Side-chain swaps in a minibinder against a Paenibacillus MerR-family regulator

A lone tryptophan stands among the leucines, phenylalanines and charged residues of a mostly helical site on the target, a MerR-family transcriptional regulator from Paenibacillus. The binder is a two-helix protein of 72 residues. All structures and binding effects described here are computed, not measured.

Target sequence, possibly one domain of the protein: MKTYKIEEVMRETGLTKRTLRYYEELGIIQPPDRSEGNIRLYTDADIRRIRLLIEAKEVLGFSLLELKQFVDWKEHLSDEHDEHKKQGKAKPEALLTAEAMLVNQLQQLEGKMKRMQEFKGYIEELLESVRGHLEI

Starting binder: MSRERLRELIRRFFEEQREARRGIIEAMERVGEGNEEARRALRKALEILRDFGRVVMEIGFMDDYFEELLED

Here is the predicted structure of the unmutated complex.
């Protein structure tokens, strides 16, 4: 597994060292593994997660609080899964929670797709009208 | 769908959203503070982009959790 030191992560994400450590303190990014020399070692997965959080903040306008809520939510689900495994009840409740999440995500995506199909139809009709006028 | 394909779709989604957001912010700057109706409409456009992006964010952020959950 390839690992990266903080200077490489800075180049790959565009974040300063201060910002990376601040996000770690807030719990927005997970503390990375450390070498025997106590040097932070990031994985490709760590970099992908950091980039996604940056995109959500810069592109979608998410606040640091909202990013923390996403991270906490994922950690909670992971902790419940691990806890159910310890009690011999692993998977049934986690699978029901995952099903509910996926159903909700599909419903939201389907609604957006339906609206996009309607707009596509409108644009197609408008394009045909414009082309009809150009033939004259 | 492979996980690499999913990551590519998410990356392209955010590239497109970045362009749209930039255009809306530039429009808000050109309108200025004197036209509150236009600014309110542009702020609503930003909220719509955010609502759509939230689902994509959730998909990308939870990808590894679903992978682990479904392993035997």
């Amino acid at each position: 597994m390839k690992t990266y030191k903080i200077e490489e992560v800075m180049r790959e994400t565009g974040l300063t060292k201060r910002t990376l450590r601040y996000y770690e303190e807030l719990g927005i990014i997970q503390p990375p593994d450390r070498s025997e020399g106590n040097i932070r070692l990031y994985t490709d997965a760590d970099i992908r997660r950091i980039r996604l959080l940056i995109e959500a903040k810069e592109v979608l306008g998410f606040s640091l609080l909202e990013l923390k809520q996403f991270v906490d939510w994922k950690e909670h689900l992971s902790d419940e899964h691990d806890e159910h495994k310890k009690q011999g009840k692993a998977k049934p409740e986690a699978l029901l929670t995952a099903e509910a999440m996926l159903v909700n995500q599909l419903q939201q995506l389907e609604g957006k797709m339906k609206r996009m199909q309607e707009f596509k139809g409108y644009i197609e009709e408008l394009l045909e009208s414009v082309r009809g006028h150009l033939e004259i | 769908m492979s996980r690499e394909r999913l990551r590519e779709l998410i990356r392209r989604f955010f590239e497109e959203q970045r362009e749209a957001r930039r255009g809306i912010i530039e429009a808000m700057e050109r309108v200025g503070e004197g036209n509150e109706e236009a600014r309110r409409a542009l702020r609503k456009a930003l909220e719509i982009l955010r609502d759509f992006g939230r689902v994509v964010m959730e998909i990308g952020f939870m990808d590894d959790y679903f992978e682990e959950l479904l392993e035997d």

Each design applies its swaps to the template, the best binder so far. Target residues are labelled as such, and all others are the binder's.

1. R21K, F52E and F61I together are predicted to improve binding greatly. K21 keeps the arginine's contact with target V59 and adds a hydrogen bond to the backbone of target E58. E52 forms a backbone hydrogen bond with target K112, where the phenylalanine rested. I61 stays on target L52 but exchanges target L53, V71 and K74 for R49, F70 and W73. No single swap can be credited, and all three enter the template.

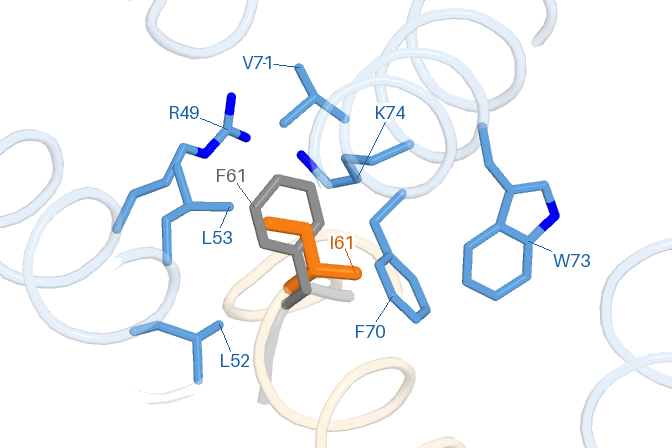
F61I, with the old side chain in gray, the new in orange, and target residues including L52, F70 and W73 in blue. Each close-up shows one of several predicted models, with close polar atoms joined by dashes; the discussion ignores those that don't recur across predictions.

2. With V55T and L70I, predicted affinity decreases sharply. In the template, V55 lies against target Q105 and L109, while L70 grazes target K91 and L95. The design cannot be placed reliably on the target, so no new contacts explain the loss. The template stands.

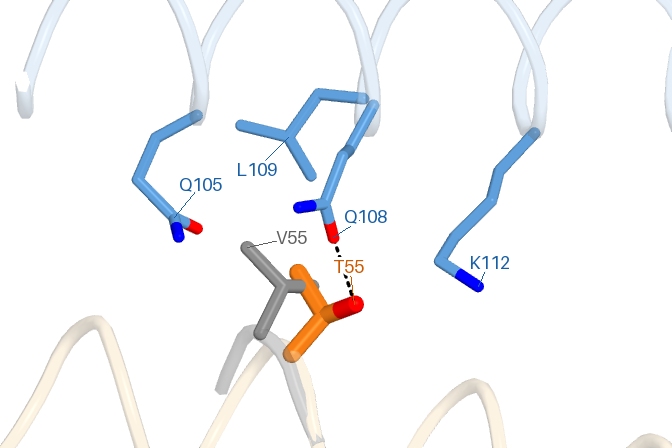
V55T with target Q105, Q108, L109 and K112.

3. G53I, M57I and L69E have a strongly negative predicted effect and are dropped. The binding geometry becomes uncertain. In the template, G53 lies close to target L60, M57 meets target L52, A56 and F70, and L69 rests on target L95. Crowding at position 53 or a charge beside the target leucine could be responsible.

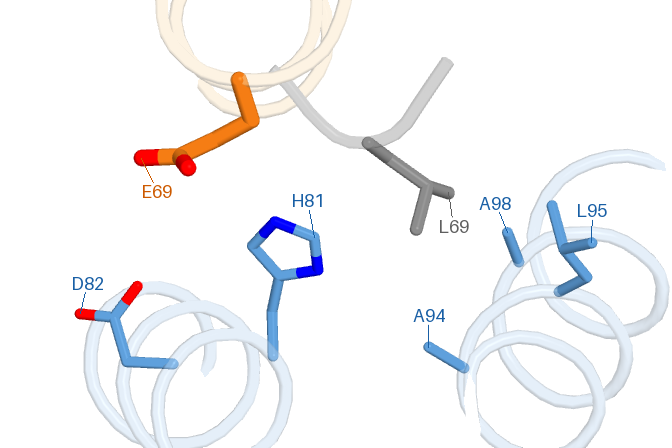
L69E laid onto the template's pose, with target H81, A94, L95 and A98.

4. The design with R18N and D63E is predicted to bind far more weakly and is set aside. It has no dependable placement. The template pairs R18 with target E55 and D63 with target R48. A short, neutral asparagine cannot keep the first salt bridge, which may contribute to the loss.

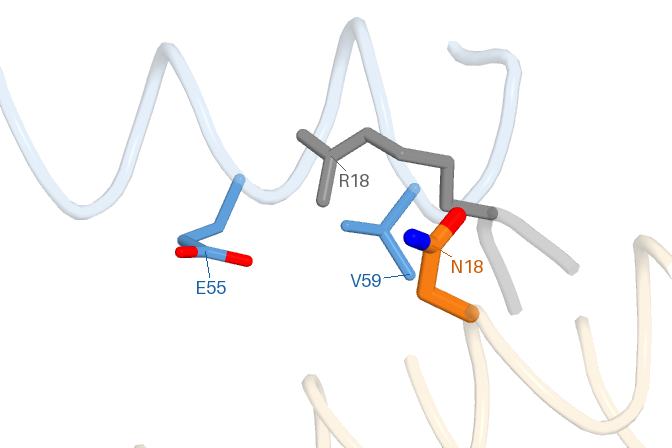
R18N with target E55 and V59.

5. R7Y, F14Y and F66Y are predicted to impair binding severely, and none is kept. R7 sits beside target R48, F14 covers target L52, E55, A56, V59 and L60, and F66 meets target A98, M101 and L102. Tyrosine hydroxyls may be costly to bury in the two largely nonpolar patches, but the new arrangement is too uncertain to tell.

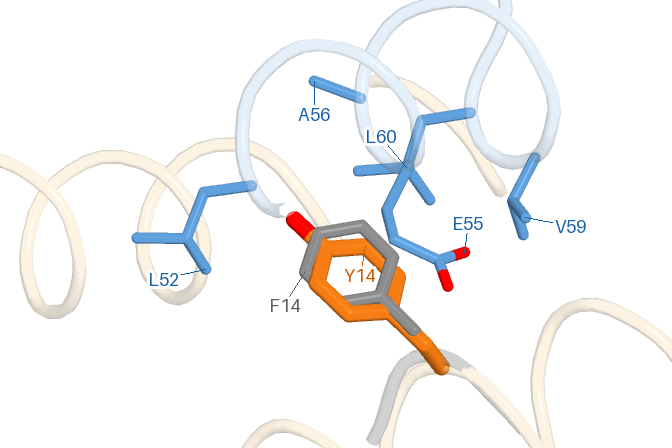
F14Y with target L52, E55, A56, V59 and L60.

6. With A20L and R50K, predicted affinity increases, and both join the template. Neither residue at position 20 makes a lasting target contact here. K50 retains the arginine's contacts with target L60 and F62, leaves target G61 and gains a salt bridge to target E66. This charge pair is the likelier source of the gain.

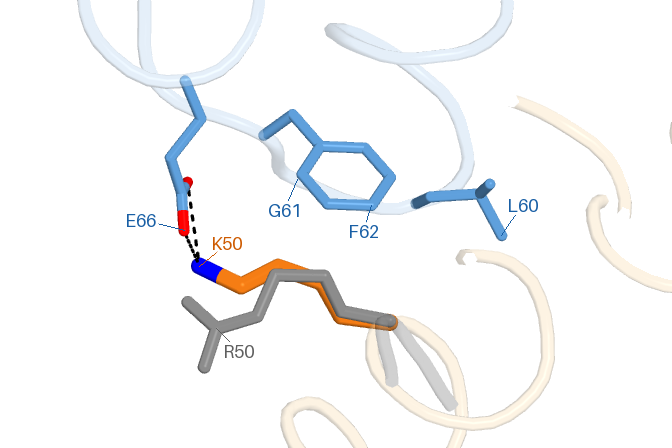
R50K with target L60, G61, F62 and E66.

7. The predicted effect of F14N, M57I and I61L is strongly negative. Of the phenylalanine's partners, N14 retains only target E55. I57 leaves target L52 for L60 and F62, L61 loses target R49, and the whole binder shifts. Uncovering the hydrophobic patch beneath F14 is a plausible cause. The template is unchanged.

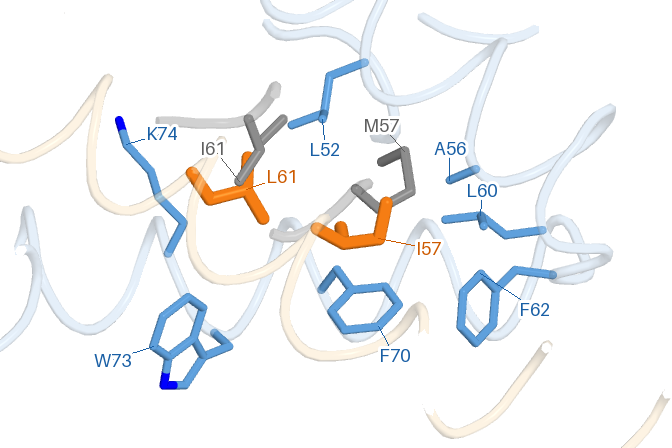
I61L and M57I with target L52, A56, F62, F70 and W73.

8. I59L and I61F are predicted to impair binding and are not adopted. L59 settles against target Q105, which the isoleucine only brushes. F61 gains target L53 but gives up target R49, W73 and K74, while R54 loses its salt bridge to target E66. These losses may outweigh the new contacts.

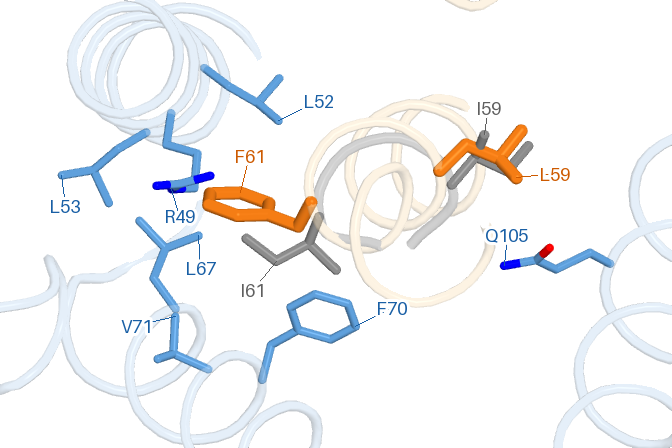
I61F and I59L with target R49, L52, L53, F70 and Q105.

9. With M57L and D72S, the design is predicted to bind more weakly, so the template stays. L57 keeps the methionine's partners and adds target F62. However, I61 loses target R49 and W73, suggesting that the branched leucine disturbs nearby packing. At the terminus, S72 trades a salt bridge with target K85 for hydrogen bonding to target K91.

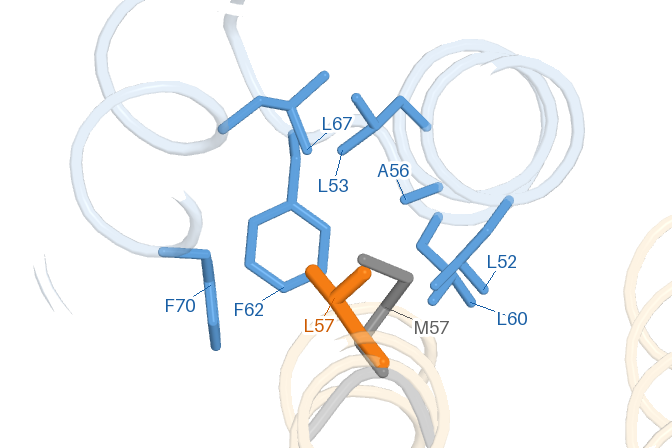
M57L with target L52, A56, F62 and F70.

10. Pairing K50R with M57L greatly decreases predicted affinity, and neither is retained. R50 lacks the lysine's salt bridge to target E66. L57 again adds target F62 while I61 loses target R49 and W73. Read alongside designs 6 and 9, the larger loss points to a preference for lysine at position 50.

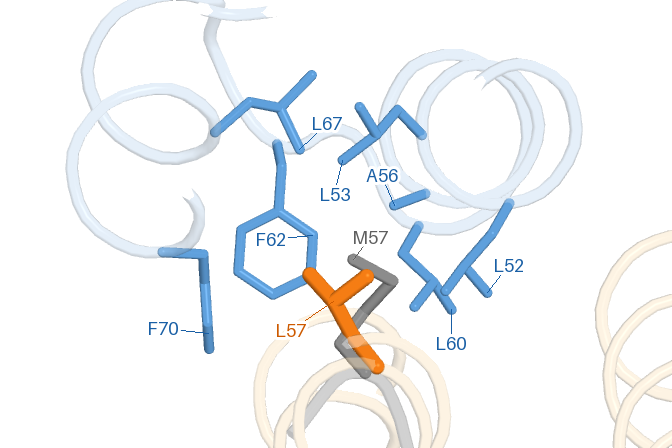
M57L with target L52, L53, A56, L60, F62 and F70.

11. L49Q, I61F and D64E are predicted to improve binding and pass into the template. Q49 engages target L60 more fully than the leucine does. Unlike in design 8, F61 keeps all the isoleucine's partners, and it adds target V71. The longer E64 forms salt bridges with target R49 and K74 in place of target R48. Elsewhere, M1, L20 and I24 reach target L106, K120 and I123, respectively. The value of a ring at position 61 seems to depend on its neighbours.

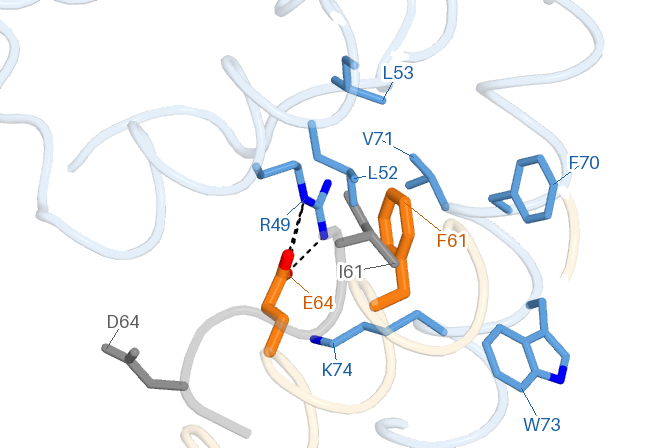
I61F and D64E with target R49, L52, F70, V71, W73 and K74.

12. For Q49W, F61M and M62Q, the predicted effect is large and negative. W49 only skims target L60, and M61 loses the ring's contacts with target W73 and K74. Q62 hydrogen-bonds to target Q105 but leaves target A98, M101 and L102, probably a poor exchange for nonpolar burial. The swaps are discarded.

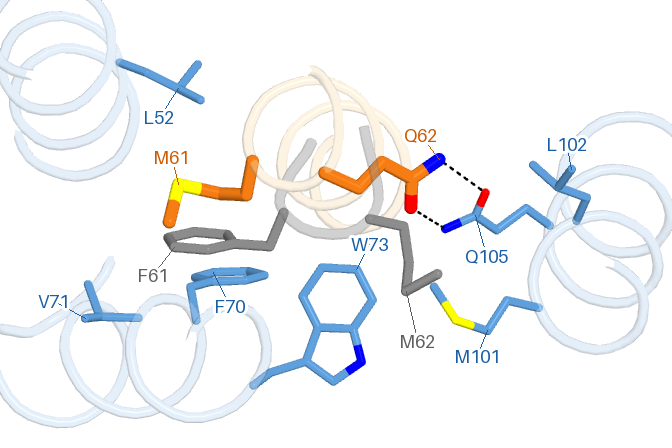
F61M and M62Q with target F70, W73, M101, L102 and Q105.

13. Q17N, A41R and V55I give a design predicted to bind much more weakly, and the template holds. The shorter N17 loses target L60 and M116, while position 41 still has no stable partner. I55 adds target Q105 and L109, but M1, L20 and I24 disengage. A looser fit along the first helix may cost more than the isoleucine supplies.

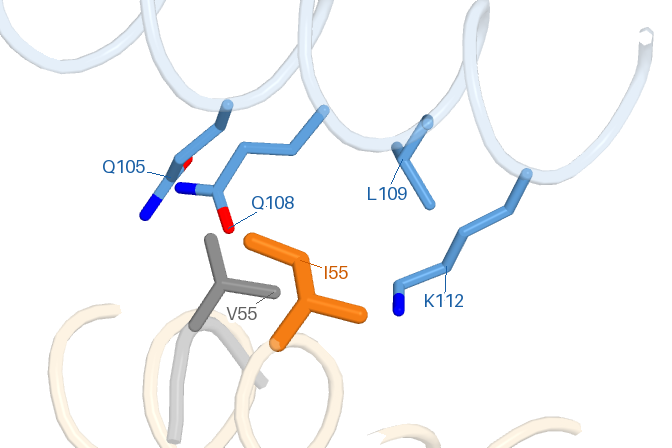
V55I with target Q105, Q108, L109 and K112.

14. With F14L, R30N and I59L, predicted affinity decreases steeply, and none is carried forward. L14 loses target L52 and V59, and L59 loses target L109. N30 removes a positive charge near target R131, but any relief is insufficient. Leucine, though hydrophobic, may be too small to replace the ring at position 14.

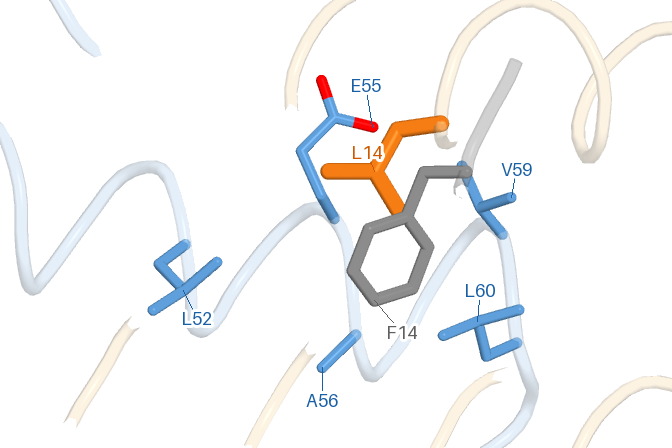
F14L with target L52, E55, A56, V59 and L60.

15. The design with E52A, V55T and I59L is predicted to bind more tightly and becomes the template. A52 gives up salt bridges to target K112 and R115, keeping only glancing contacts. Where valine leans on target Q108 and K112, T55 hydrogen-bonds to that lysine and meets target Q105 and L109. L59 exchanges target L109 for L106. Threonine's hydroxyl may partly stand in for the lost glutamate. V55T and I59L both occur in earlier rejected designs, so their effects may depend on context or be masked by other swaps.

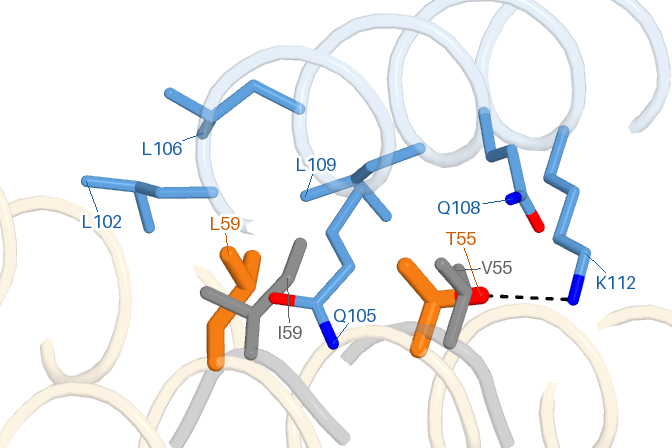
V55T and I59L with target Q105, L106, L109 and K112.

16. L20V, A45L and Y65E leave predicted affinity essentially unchanged, and the template is kept. V20 loses a faint contact with target M116, while L45 adds target I123 to F119. E65 leaves target A98, hydrogen-bonds to target S78 and H81, and pairs with target K74 as E64 loses that salt bridge. The gains and losses appear to cancel.

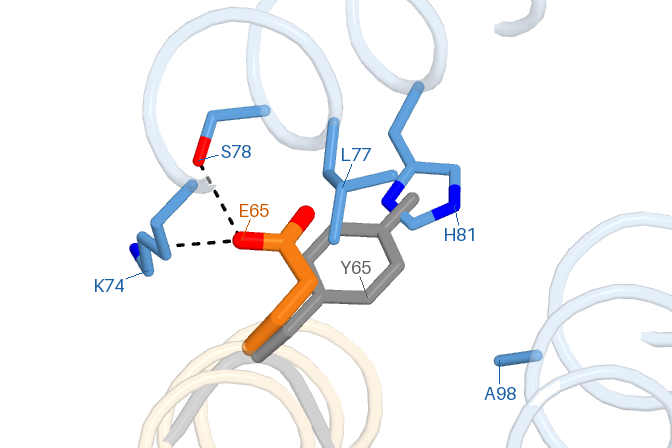
Y65E with target K74, L77, S78, H81 and A98.

Design 15 is the best overall and is predicted to bind far more tightly than the starting binder, with a confidently modelled interface. It carries A20L, R21K, L49Q, R50K, F52A, V55T, I59L and D64E, with position 61 back at phenylalanine.

Final binder: MSRERLRELIRRFFEEQRELKRGIIEAMERVGEGNEEARRALRKALEIQKDAGRTVMELGFMDEYFEELLED

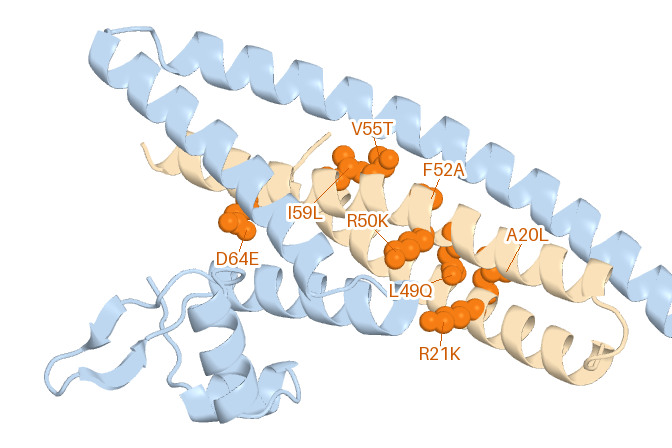
The final complex, with the target in pale blue, the binder in pale orange and side chains that differ from the start as orange spheres.

The predictions favor a hydrophobic core edged with matched charges, although every positional preference is inferred from combined swaps. The core calls for phenylalanine at position 14 over target L52, V59 and L60, and methionine at 57 against target A56 and F70. A bulky nonpolar residue suits position 61, beside target F70 and W73, with phenylalanine favored in the company of Q49 and E64. Nonpolar M62, F66 and L69 cover the target helix from A94 to L102.

Around this core, the predictions favor R18 for target E55, K21 for the backbone of target E58, K50 for target E66, and E64 for target R49 and K74. Small, polar T55 suits target K112 when accompanied by A52 and L59. Changes to avoid, as modelled, include shrinking or hydroxylating F14, branching position 57, placing polar side chains at 62 or 69, and breaking the salt bridges at 18 and 50.